Researcher: The target is proteasome assembly chaperone 3: MEQAVRQGALELHGITTEIVVQSFSDRTMVNVTQLEKMGTMLLVTSEASGMGGRSFNVKTLLGRRDDPLLLVYARQLAEQMRLDHPLLLAIALKEEGRDSATFAAVVNKVLALGQ
The starting design is a 73-residue minibinder: DEEEEDEEAIEIINKKLQVILEEVEKLVEKIEEKEEEGDEEEEEELEEEEEELHEKLYFYFKMLIAVIRRQQQ

The predicted pose of the binder on its target:
Amino acid sequence: MEQAVRQGALELHGITTEIVVQSFSDRTMVNVTQLEKMGTMLLVTSEASGMGGRSFNVKTLLGRRDDPLLLVYARQLAEQMRLDHPLLLAIALKEEGRDSATFAAVVNKVLALGQ
Amino acid sequence: DEEEEDEEAIEIINKKLQVILEEVEKLVEKIEEKEEEGDEEEEEELEEEEEELHEKLYFYFKMLIAVIRRQQQ
């Protein structure tokens, strides 16, 4: 499939997380929502570092700008998805859905959908 | 065929989303410029426009999810 939209969900501790992975021509969009809304939108771009590594620039386009957990999500997904274009992350979490087990499960599910 | 029609709807929604996302990126750059210049009145007006674009994005995102869920039935 040249352009795919993939959708999945997971349920942990009574909280349903819906995940959509969508390829655009110049970026990949990932939506992670535990609420019926889009939440914070983050753009992750990569730049070559001077010694051959990669650095990630995370910019909040919409929503909360000072939520470190969302930055961790954005960085982790960008590193593990190994995209050759920007990642756009739209993420909305419940307060009770911010635990580390949910984080790991969500990251793994996104990676599985992105294949 | 039904699967082909759903794929066309998804493509249309994605194109609309991409246009709105480009507008958001440009608007965020303008807001940062006005913040550096100290033009609080212009900055506030641009932030209101940003919220309107956010609502448009949410609307099309809901449509996209609805189409995908129909395919899974």
Where do they meet?

Modeller: Two binder helices lie across the target's strands and neighbouring loops. Helix 1 covers target F24, M29 and L61, while helix 2 covers target V5, V20 and the loop around M38. Salt bridges reach target E18, R27 and K59. Every structure, gain, loss and neutral result here is computed rather than measured.

Researcher: With that design as the template, how does E25->R/E50->G/F61->P/I65->V affect recognition?

Modeller: Predicted recognition suffers, so the template stays. Binder E25 paired with target R27, while binder E50, F61 and I65 met hydrophobic target residues, including L62, M29 and V20 respectively. The variant cannot be placed reliably, but proline probably disrupts helix 2, and arginine may repel target R27.

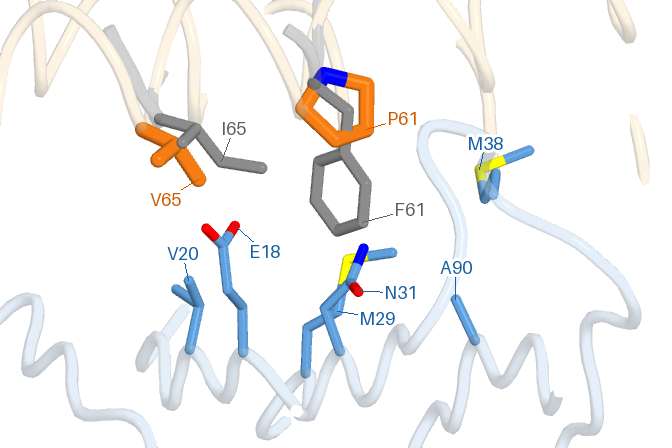
F61->P/I65->V laid onto the earlier pose near target V20, M29, N31 and M38, with old side chains gray, new ones orange and target residues blue. Here and below, any dashes link polar atoms that lie close in one sampled model; the discussion ignores those that don't recur across predictions.

Researcher: True or false: N14->R would favor binding.

Modeller: True, by a large predicted margin, and it enters the template. Asparagine hydrogen-bonded to target Q22 and rested against F24. Arginine keeps both interactions, reaches target V5 and hydrogen-bonds to the backbone of target S23. Its long stem seems to suit the nonpolar surface while delivering a polar tip to the strand.

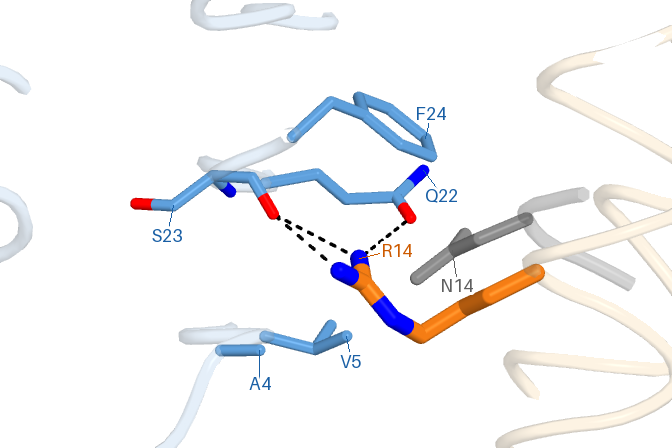
N14->R beside target V5, Q22, S23 and F24.

Researcher: Characterise the outcome of L17->I/Q18->R/E25->H/Y58->W.

Modeller: Binding is predicted to improve, and all four carry forward. Binder R18 forms a salt bridge with target D26, despite lying near target R27. Binder position 25 gives up its bridge to R27, but binder E22 gains one. Binder I17 remains marginal, and W58 holds target E36, K37 and M38 as tyrosine did. The rearranged charge pairs may help, though no substitution is isolated.

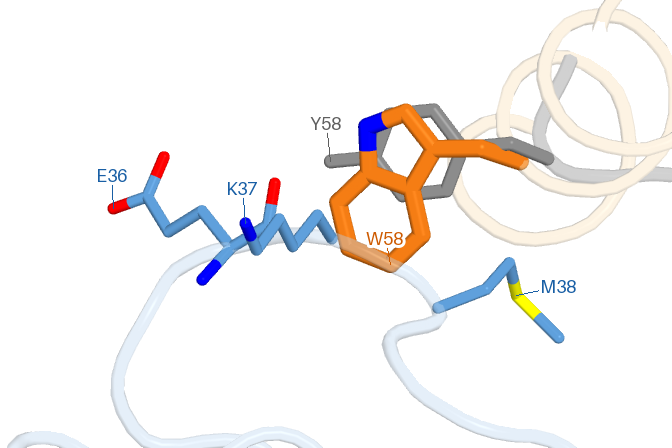
Y58->W beside target E36, K37 and M38.

Researcher: Evaluate R14->Q/L64->K: better binder, worse binder, or equivalent?

Modeller: A far worse binder in the prediction, so the template stands. Binder R14 and L64 both contacted target V5 and Q22, and no dependable arrangement emerges for the variant. Glutamine may lack arginine's reach, and lysine may bring a charge against nonpolar V5. Either or both could be responsible.

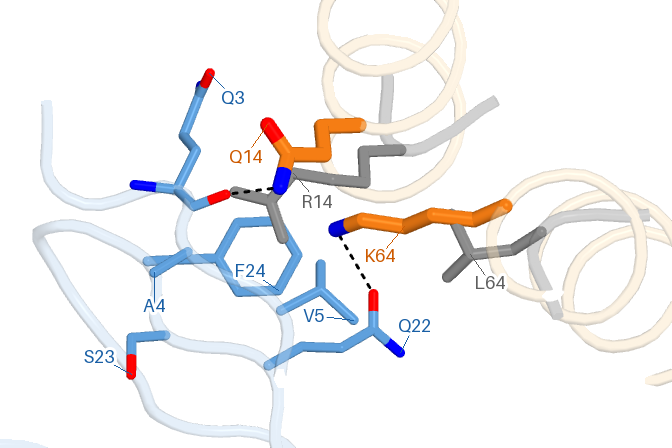
R14->Q/L64->K near target V5, Q22, S23 and F24.

Researcher: Help me understand what L57->V/L64->M does to recognition.

Modeller: Recognition is expected to suffer, and neither is kept. Binder L57 spanned target M38 and M41, whereas valine reaches only M38. Binder M64 retains target V5 and Q22, but binder L21 loses target M29. Thinner coverage of the methionines is a plausible cause.

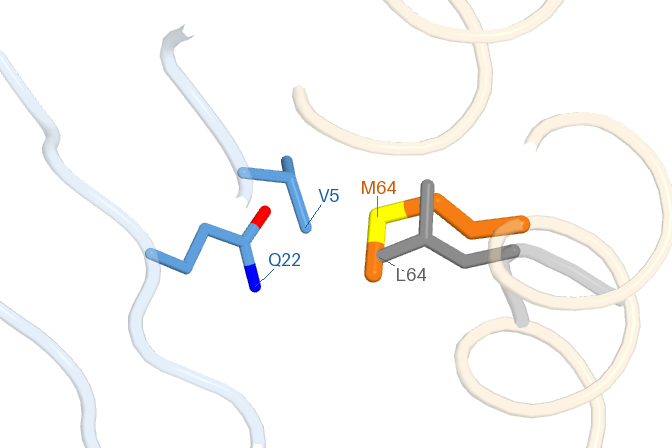
L64->M beside target V5 and Q22.

Researcher: True or false: M63->Q/R69->D would favor binding.

Modeller: False; modelled binding is about the same, and the template stays. Binder position 63 has no lasting target contact either way. Binder R69 loses its salt bridge with target E18, while aspartate hydrogen-bonds to target Q7, which suggests that the bridge is replaceable.

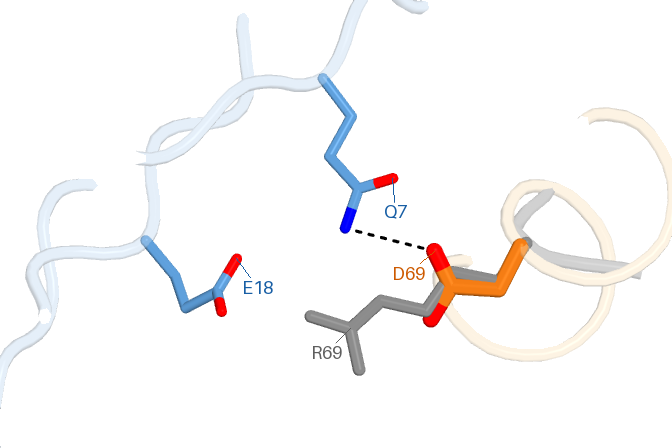
R69->D near target Q7 and E18.

Researcher: Characterise the outcome of R14->W/I17->V/W58->Y/I68->K.

Modeller: Predicted binding is severely impaired, and the set is dropped. With no trustworthy placement, the new contacts are unknown. Tryptophan may fail to reproduce binder R14's hydrogen bonds, and binder K68 puts a charge where isoleucine met target V5. Binder I17 only grazed the target and Y58 fitted earlier, making those positions weaker suspects.

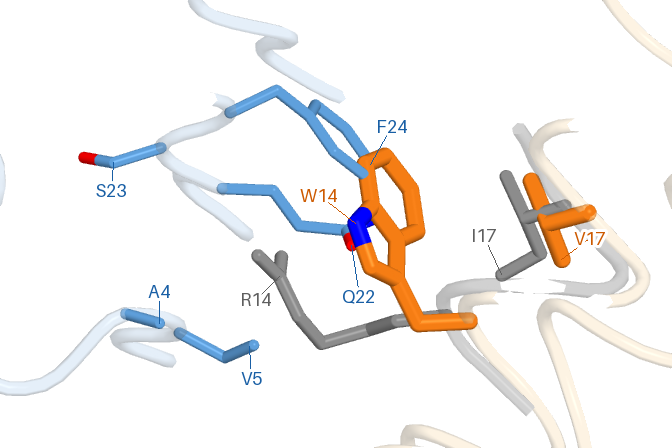
R14->W/I17->V laid onto the earlier pose near target V5, Q22, S23 and F24.

Researcher: Is H54->E/Q72->N better, worse, or equivalent?

Modeller: Better, as computed, and both join the template. Binder E54 keeps histidine's contacts with target M38 and L62, but its hydrogen bond moves from the backbone of target G39 to that of M38. Binder position 72 loses a faint contact with target Q7. A carboxylate may suit the loop's backbone amides, although this round cannot separate the substitutions.

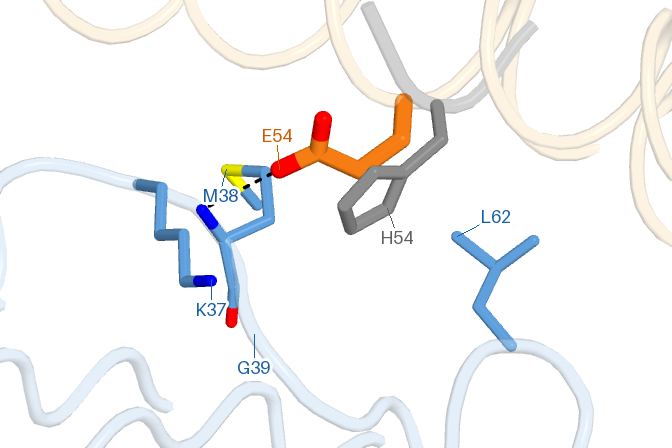
H54->E beside target K37, M38, G39 and L62.

Researcher: What happens to recognition with V28->A/F61->L?

Modeller: Predicted recognition improves, and both are kept. Binder A28 still meets target L61. The binder's own L61 retains target V20 and N31 but releases M38. Elsewhere, binder V24, E35 and I65 gain target L61, R65 and Q7 respectively, while binder H25 loses a hydrogen bond to target R27. Smaller side chains may let the helices settle differently.

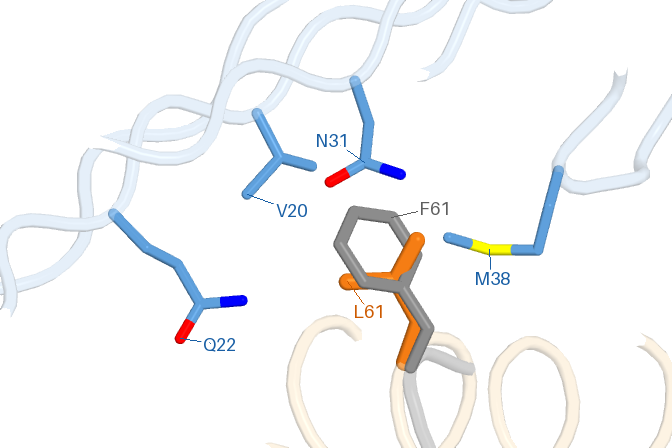
F61->L among target V20, Q22, N31 and M38.

Researcher: True or false: N72->S would favor binding.

Modeller: False; computed binding is essentially unaffected, so the template keeps N72. Neither side chain engages the target steadily from this end of helix 2.

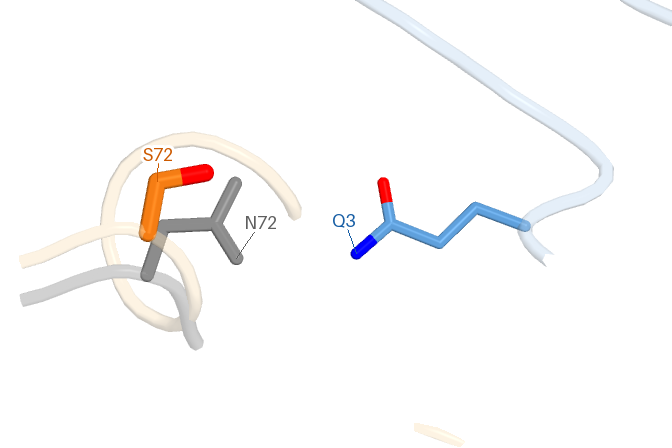
N72->S with target Q3.

Researcher: Characterise the outcome of E7->R/E36->G/E54->D/I68->V.

Modeller: Improved binding is predicted, and this becomes the template. Binder D54 hydrogen-bonds to the backbone of both target M38 and G39, and exchanges contact with target L62 for K37. Binder V68 still meets target V5, while binder positions 7 and 36 make no steady contact. Binder H25, E50 and L57 gain target R27, G63 and M41 respectively, as binder L21 loses M41 and E35 loses its salt bridge. Too much shifts to credit one substitution.

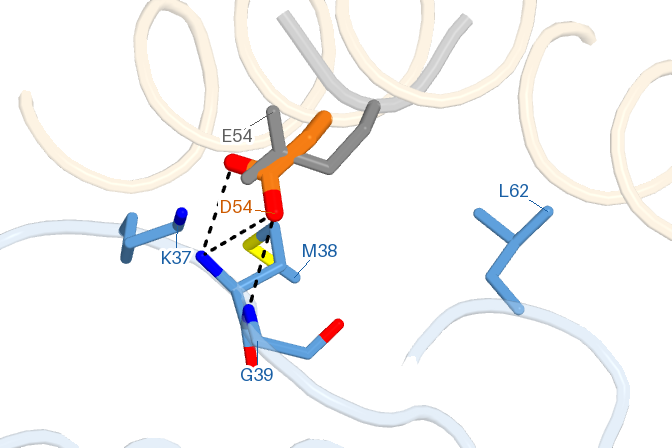
E54->D beside target K37, M38, G39 and L62.

Researcher: Evaluate D6->L/D54->E: better, worse, or equivalent?

Modeller: Equivalent in the prediction, so the template stands. Binder position 6 stays out of the interface. Binder E54 keeps the backbone bond to target M38 but lacks the one to G39. That bond therefore looks dispensable, which cautions against crediting aspartate alone for the previous round.

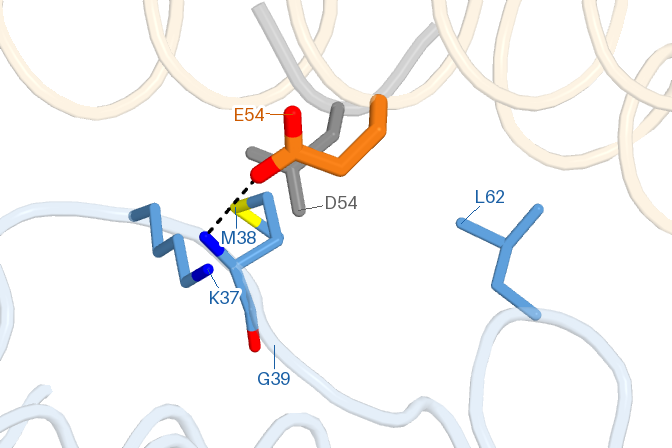
D54->E beside target K37, M38, G39 and L62.

Researcher: How does E32->D/E52->A affect recognition?

Modeller: Modelled recognition looks essentially the same, and neither is adopted. Binder D32 preserves the salt bridge with target K59, and binder position 52 has no stable partner before or after. Binder R18 and L27 pick up target F24 and L62 without evident benefit.

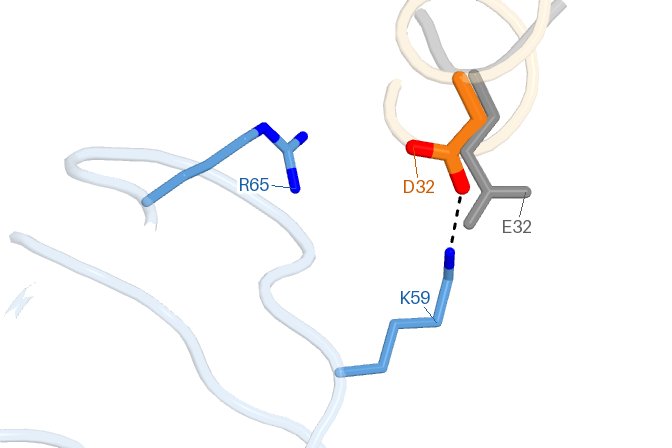
E32->D near target K59 and R65.

Researcher: True or false: E32->D alone would favor binding.

Modeller: False; expected binding hardly changes, and the template keeps E32. Aspartate pairs with target R65 as well as K59, yet either acid seems adequate here. An extra salt bridge may add little when its charges must give up contact with water.

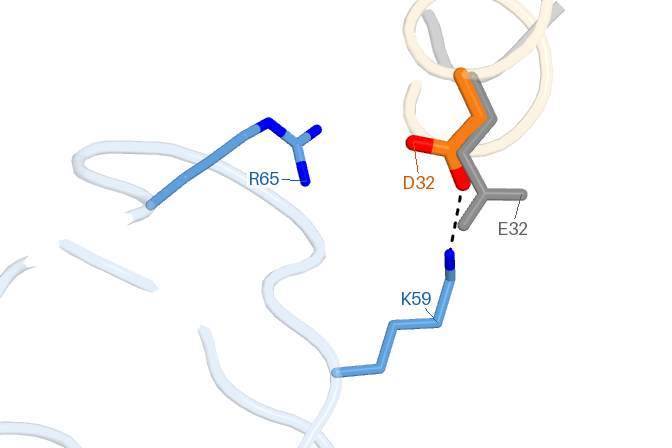
E32->D with target K59 and R65.

Researcher: Characterise the outcome of R14->Y/H25->L.

Modeller: Computed binding is greatly impaired, and the template stays. Binder Y14 touches target Q3, V5, Q22 and F24 and bonds to the backbone of A4 and S23, but lacks arginine's hydrogen bond to Q22. Binder L25 keeps target L61 but cannot hydrogen-bond to target R27, and binder E50 loses target G63. Those polar losses may matter, though the contacts do not fully explain so large a drop.

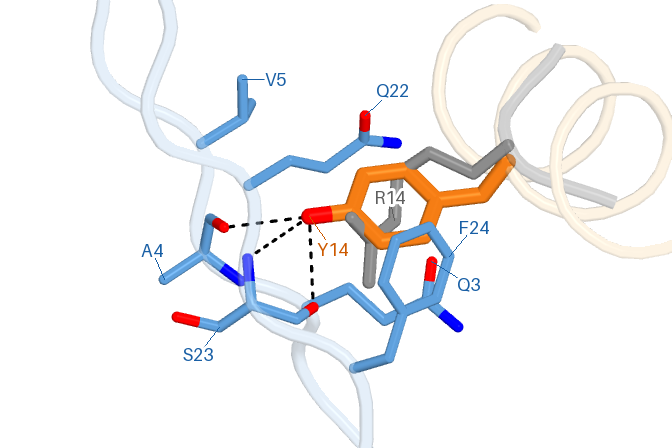
R14->Y among target Q3, A4, V5, Q22, S23 and F24.

Researcher: Is L21->V/R69->D better, worse, or equivalent?

Modeller: Equivalent by prediction, so neither is kept. Binder V21 meets target M29 and L88 as leucine did, and binder I17 and H25 gain target M29 and L43, perhaps offsetting its smaller size. Binder D69 again trades the bridge with target E18 for a hydrogen bond to Q7.

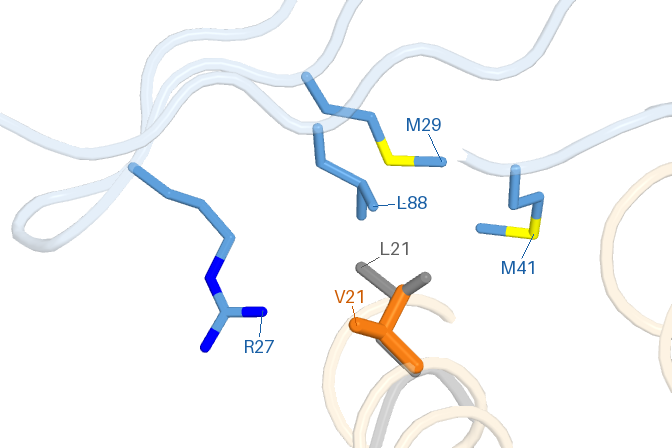
L21->V near target R27, M29, M41 and L88.

Researcher: Which design is best overall?

Modeller: The template carrying E7->R/N14->R/L17->I/Q18->R/E25->H/V28->A/E36->G/H54->D/Y58->W/F61->L/I68->V/Q72->N. It is predicted to bind far better than the starting design, with a confidently modelled interface.
Its sequence is: DEEEEDREAIEIIRKKIRVILEEVHKLAEKIEEKEGEGDEEEEEELEEEEEELDEKLWFYLKMLIAVVRRQNQ

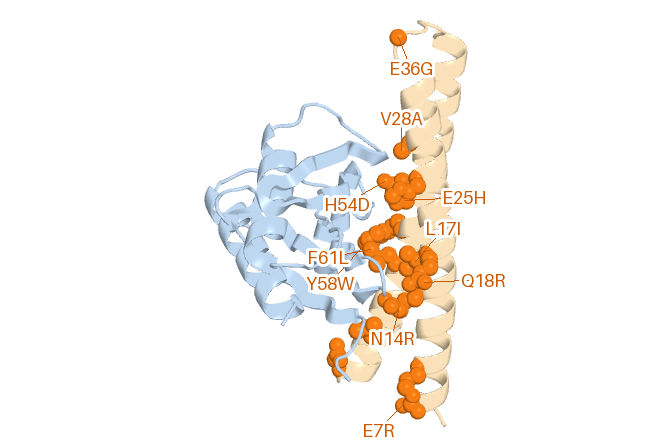
The final complex, with the target pale blue, the binder pale orange and side chains that differ from the start as orange spheres.

Researcher: What does this target want from a binder?

Modeller: The predictions most clearly favor arginine at binder position 14, lying against target V5 and F24 and hydrogen-bonding to Q22 and the S23 backbone. It gives a large gain on its own, and every variant replacing it fares far worse, though each also carries other substitutions.

They also favor a hydrophobic face, with binder L21, V24, A28 and L57 covering target M29, M38, M41, L61 and L62, and binder L61, L64, I65 and V68 covering target V20 and V5. Bulk is not always needed, since shrinking binder positions 28 and 61 together helps. The target loop from E36 to G39 appears to suit an aromatic residue at binder position 58 and either acid at 54. Acids at binder positions 22 and 32 complement target R27 and K59, while binder positions 69 and 72 look tolerant.

Judging from combined substitutions, the predictions argue against proline within helix 2, lysine at binder position 64 or 68, and shortening binder L57. They favor keeping R14 and the hydrophobic coverage intact over simply adding contacts.